# Reading an antibody interface on a TOBE domain-containing protein

The target, a TOBE domain-containing protein from Carnobacteriaceae or one domain of it: QEVYDYPANTFVGGFIGSPAMNFFDVTLDGRHITNGNGLTIEIPEGKLKTLREKGYGDNSKLTFGIRPEDIHSESIALSTYPGSIVNAKVVVSELLGAETMLYSQVGDFEFIARVDARDYHRPGEEIQLAFNMSKSHFFDPETTEVIR

The starting antibody Fv: VH: DVQLQESGPSLVKPSQTLSLTCSVTGDSRSSLFWSWIRKFPGNRLEYMGYVFGFGGTKYNPSLKSRISITRDTSKNQYYLDLNSVTTEDTATYYCANILRGYWGQGTLVTVSA VL: DIVLTQSPATLSVTPGNSVSLSCRASQSISDALHWYQQKSHESPRLLIKYATTLNSGIPSRFSGSGSGTDFTLSINSVETEDFGMYFCQQNYGAQWTFGGGTKLEIK

The site lies mostly on the target's strands. It offers hydrophobic and aromatic side chains, including Val91, Val92, Tyr103 and Phe109, among charged ones such as Lys89, Glu94, Glu110 and the loop residue Asp108. Binder residues are marked VH or VL, and unmarked residues belong to the target. Numbering runs sequentially along each chain.

Every structure and outcome here is computed rather than measured, with each effect judged by comparing predicted interfaces. Each design is built on and compared with the reference, the best design so far, which is initially the starting Fv.

## 1. VH F52Y

Problem: VH Phe52, in CDR-H2, rests against Val92, Glu94 and Tyr103. What does adding a hydroxyl do?

Solution: The design comes out ahead in the prediction and becomes the reference. Tyrosine keeps all three neighbours and forms a hydrogen bond to Glu94, while VH Leu99 gains contact with Glu110. The likely benefit is a partner for the carboxylate at no cost in ring packing.

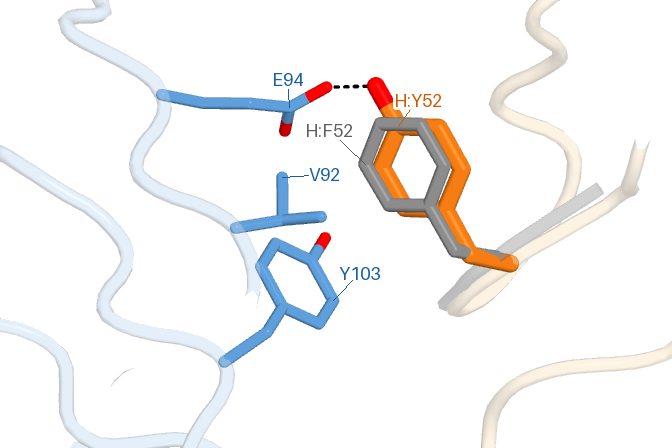
VH F52Y, with the old side chain gray, the new one orange, and target Val92, Glu94 and Tyr103 blue. Dashes in these pictures mark polar contacts in a single prediction; the text goes by what most predictions agree on, which may be fewer bonds.

## 2. VH L32K/R100I

Problem: VH Leu32 lies against Glu110, Phe111 and Ile112, and its backbone bonds to Glu110. VH Arg100 touches Glu110 and hydrogen-bonds to the Asp108 backbone. Can these positions trade hydrophobic and charged character?

Solution: The pair comes out behind in the prediction. Lysine loses Phe111, and isoleucine touches Asp108 without the hydrogen bond. Either loss may outweigh the gains elsewhere, which include a bond from VH Arg29 to Thr10.

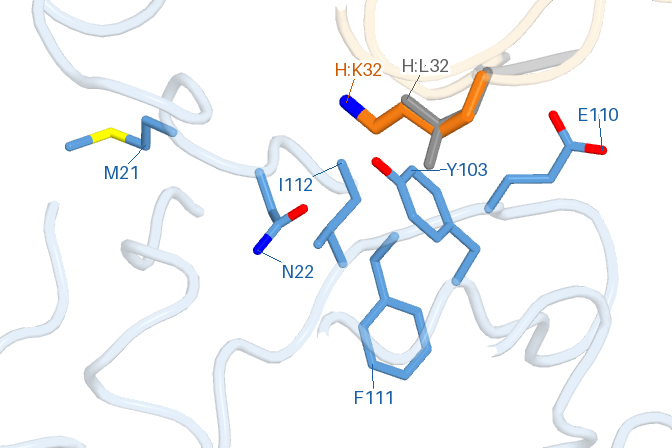
VH L32K beside target Tyr103, Glu110, Phe111 and Ile112.

## 3. VH F33Y/Y52N

Problem: VH Phe33 contacts Val91, Val92, Tyr103 and Glu110, and VH Tyr52 shares that patch while bonding to Glu94. What if the first gains a hydroxyl and the second becomes a small amide?

Solution: In the prediction, this design falls far behind. It has no reliable pose, so new contacts cannot be read. Burying a hydroxyl or removing a ring could each spoil the patch.

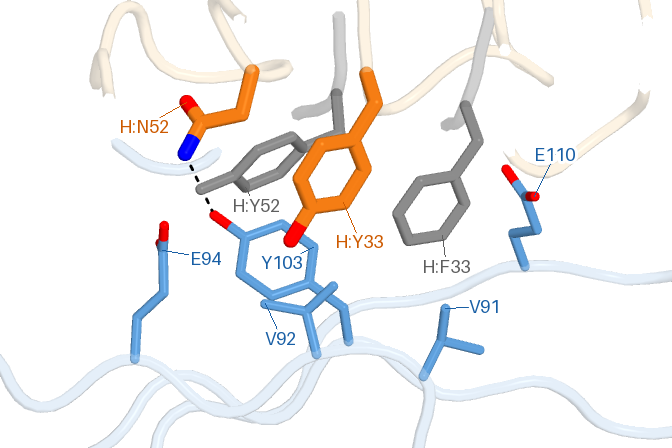
VH F33Y/Y52N with target Val91, Val92, Glu94, Tyr103 and Glu110.

## 4. VH R29M/VL W96A

Problem: VH Arg29 in CDR-H1 leans on Phe23, and VL Trp96 in CDR-L3 on Val91. Will smaller nonpolar side chains serve?

Solution: The design comes out far behind, and the prediction cannot place the Fv with confidence. Alanine may leave a gap beside Val91, but the lost arginine could matter as well.

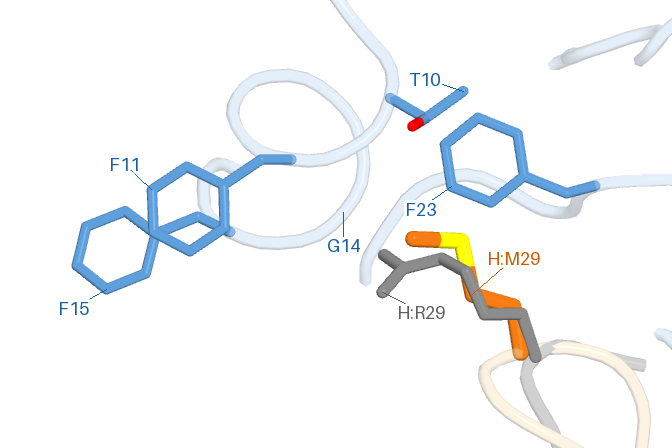
VH R29M near target Thr10, Phe11, Phe15 and Phe23.

## 5. VH R29H/S31E

Problem: VH Arg29 meets Phe23, while VH Ser31 only grazes Glu110. How do histidine and glutamate compare?

Solution: They come out behind in the prediction. Histidine still meets Phe23, and glutamate remains at the fringe of Glu110. Among other shifts, VH Arg100 loses Glu110 and VH Leu99 loses a backbone bond to Gln105. An acid near Glu110 may be unfavourable, though neither mutation is tested alone.

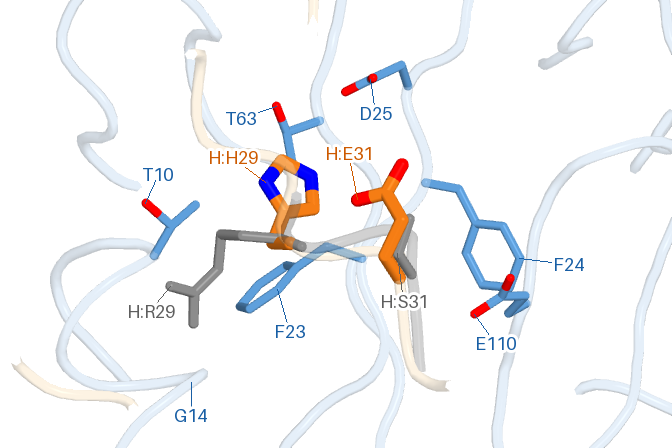
VH R29H/S31E with target Thr10, Phe23, Asp25 and Glu110.

## 6. VH G53Y/VL N91Y

Problem: VH Gly53 hardly reaches Tyr103, and VL Asn91 hardly reaches Val91. What happens with a tyrosine at each position?

Solution: The prediction puts the design far behind, with no trustworthy arrangement of the complex. Either ring might crowd its loop, since sparse contact with the target need not mean spare room.

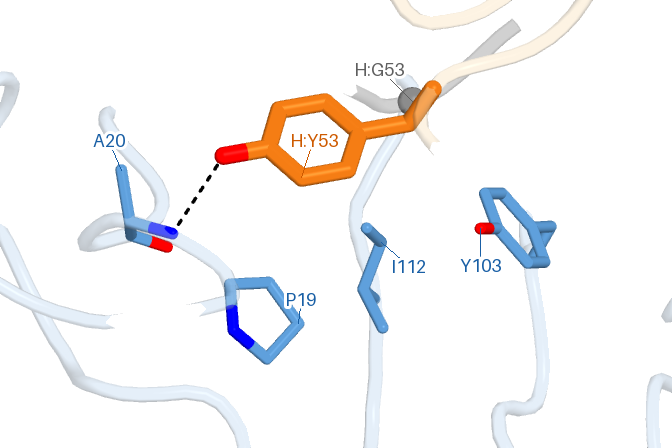
VH G53Y among target Pro19, Ala20, Tyr103 and Ile112.

## 7. VH N97V/VL Y92R

Problem: VH Asn97 in CDR-H3 hydrogen-bonds to Glu110, and VL Tyr92 brushes Arg122 and Pro123. What follows from making one nonpolar and the other positive?

Solution: This design comes out behind in the prediction. The new arginine bonds to the Pro123 backbone, but valine cannot bond to Glu110, and VH Leu99 also loses touch with that residue. A peripheral bond seems not to repay the losses around Glu110.

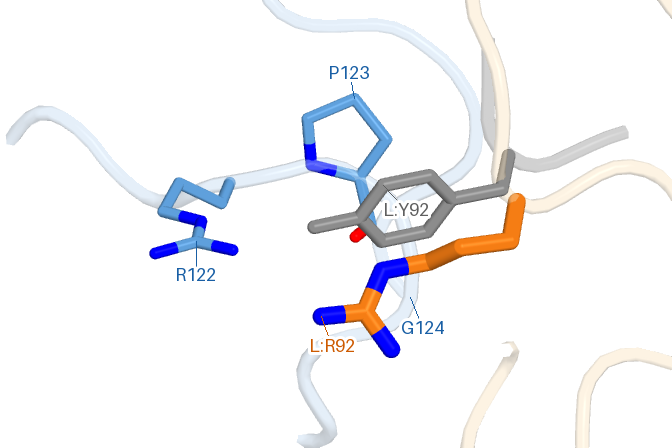
VL Y92R next to target Arg122, Pro123 and Gly124.

## 8. VH G53Q

Problem: VH Gly53 sits in CDR-H2, just within reach of Tyr103. How does glutamine fare there?

Solution: It comes out behind in the prediction. Glutamine settles against Tyr103 and Ile112, and VH Arg29 gains a bond to Thr10, so the contacts do not explain the result. Together with design 6, this suggests the loop may need glycine's small size or backbone freedom.

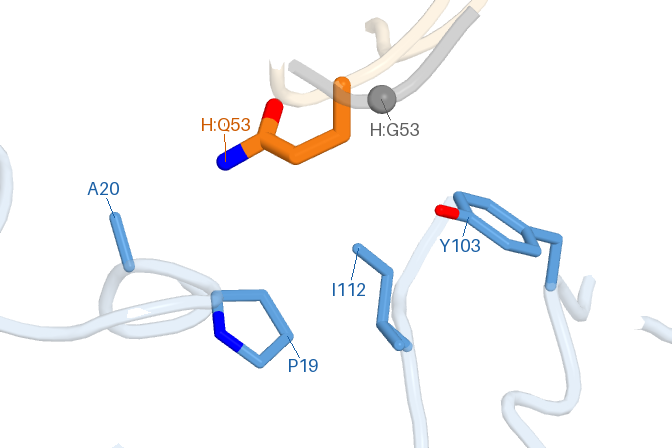
VH G53Q with target Pro19, Ala20, Tyr103 and Ile112.

## 9. VH R29I

Problem: VH Arg29 lies against the ring of Phe23. Can a branched hydrocarbon do the same job?

Solution: Isoleucine lands far behind in the prediction, leaving the pose uncertain. The methionine and histidine designs also trail, but this one isolates the position. Arginine's reach, its charge or both probably matter.

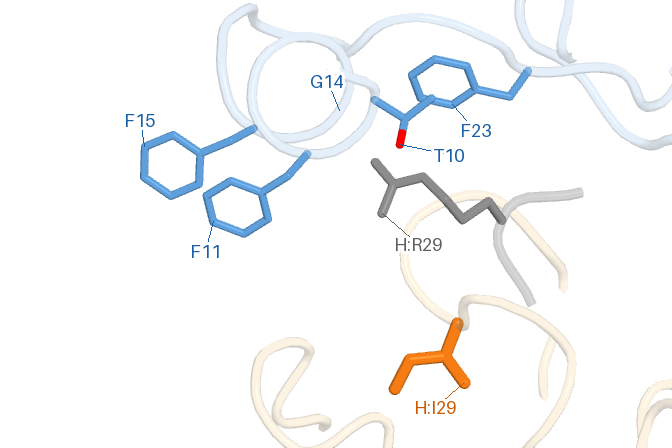
VH R29I laid onto the reference pose, near target Thr10, Phe11, Phe15 and Phe23.

## 10. VH L99Q

Problem: VH Leu99 in CDR-H3 touches Val91 and Glu110, and its backbone bonds to Gln105. Does a polar side chain suit this mixed setting?

Solution: The mutation comes out behind in the prediction. Glutamine adds a hydrogen bond to Gln105 and keeps Glu110, but gives up Val91. Covering that valine appears to be worth more than the extra bond.

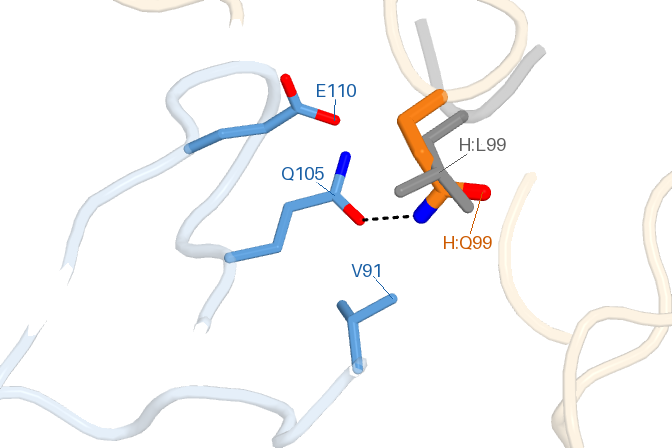
VH L99Q beside target Val91, Gln105 and Glu110.

## 11. VH S31R

Problem: VH Ser31 makes only glancing contact with Glu110. What does a long, positive side chain do near that acid?

Solution: The design comes out far behind in the prediction. Arginine merely skims Gly14 and Glu110. Despite some gains elsewhere, neighbouring VH Ser30 loses both its Phe109 contact and its backbone bond with Glu110. A large residue here probably displaces CDR-H1, which would also fit the glutamate result in design 5.

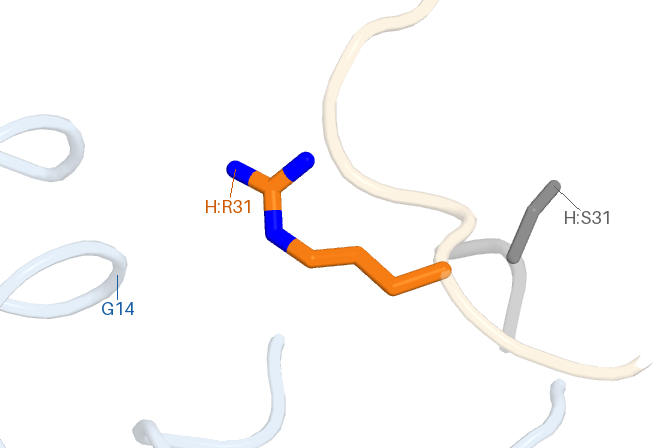
VH S31R near target Gly14, with the old binder laid onto the new pose.

## 12. VL N91D

Problem: VL Asn91 in CDR-L3 scarcely meets Val91. Does it matter if its amide becomes an acid?

Solution: Aspartate comes out far behind in the prediction. It makes no consistent contact with the target, so contacts say little about so large a drop. With design 6 in mind, one possibility is that asparagine supports the shape of the binder's own loops.

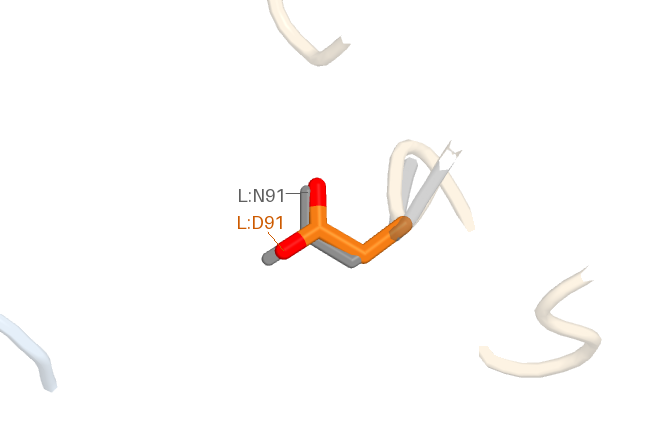
VL N91D, with the old binder laid onto the new pose and no target residue close enough to draw.

## 13. VH F54R/VL A32S

Problem: VH Phe54 rests on Pro19 in a target loop, while VL Ala32 has no lasting target contact. What if both become polar?

Solution: The pair comes out ahead in the prediction and joins VH F52Y in the reference. Arginine exchanges the Pro19 contact for a hydrogen bond to Ser18, and serine just reaches Gly124. The target loop may prefer a flexible polar partner, although the two mutations' shares cannot be separated.

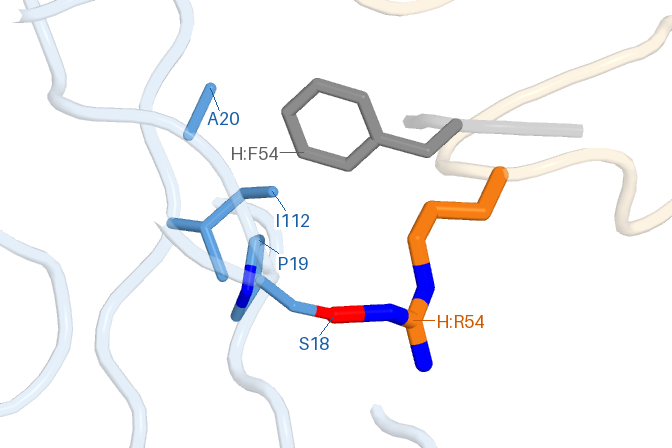
VH F54R with target Ser18, Pro19, Ala20 and Ile112.

## 14. VH S30N/I98T

Problem: VH Ser30 bonds to the Phe23 backbone, touches Phe109 and pairs backbone to backbone with Glu110. VH Ile98 has no regular target partner. How do asparagine and threonine fare?

Solution: This design comes out ahead in the prediction and becomes the reference. Asparagine keeps serine's contacts, and threonine stays off the target. VH Arg100 gains Phe109, while VH Phe33 loses its packing against Glu110 and VH Leu99 its backbone bond to Gln105. These mixed changes do not clearly explain the gain or assign it to either mutation.

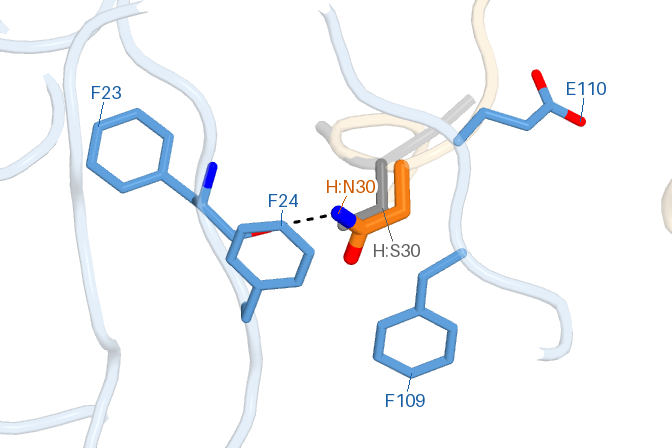
VH S30N among target Phe23, Phe24, Phe109 and Glu110.

## What the target wants from a binder

The best design carries VH S30N/F52Y/F54R/I98T and VL A32S. It comes out far ahead of the start in the prediction, with a confidently modelled interface.

Its sequence: VH: DVQLQESGPSLVKPSQTLSLTCSVTGDSRNSLFWSWIRKFPGNRLEYMGYVYGRGGTKYNPSLKSRISITRDTSKNQYYLDLNSVTTEDTATYYCANTLRGYWGQGTLVTVSA VL: DIVLTQSPATLSVTPGNSVSLSCRASQSISDSLHWYQQKSHESPRLLIKYATTLNSGIPSRFSGSGSGTDFTLSINSVETEDFGMYFCQQNYGAQWTFGGGTKLEIK

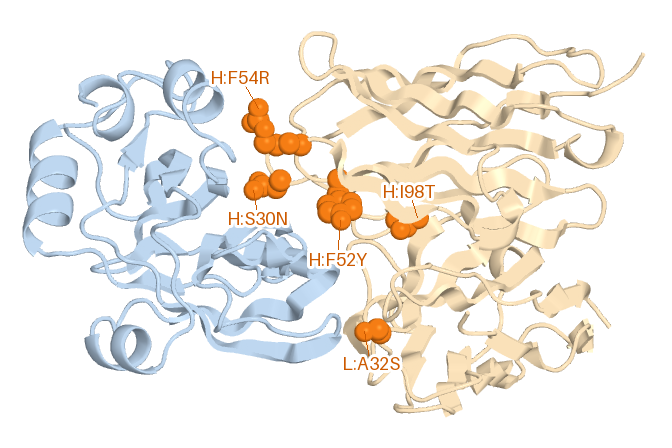
The final complex, with the target pale blue, the binder pale orange and the mutated side chains as orange spheres.

The predictions favour hydrophobic cover for Val91, Val92 and Tyr103, shared among VH Phe33, VH Tyr52, VH Leu99 and VL Trp96. The tyrosine also bonds to Glu94 and is the only gain traced to a single mutation. Along the strand from Phe109 to Ile112, they favour backbone bonds from CDR-H1, a hydrophobic VH Leu32 and the amide of VH Asn97 facing Glu110.

Around this core, the favoured partners are polar or charged. VH Arg29 lies on Phe23 and, in the final model, forms a salt bridge with Asp25. VH Arg54 bonds to Ser18, VH Arg100 and VL Lys49 engage Asp108, VL Asp31 pairs with Lys89, and VL Tyr50 bonds to Gln105.

The predictions argue against enlarging VH Ser31 or VH Gly53, replacing VH Arg29 or VL Asn91, and trading the cover over Val91 for an extra hydrogen bond.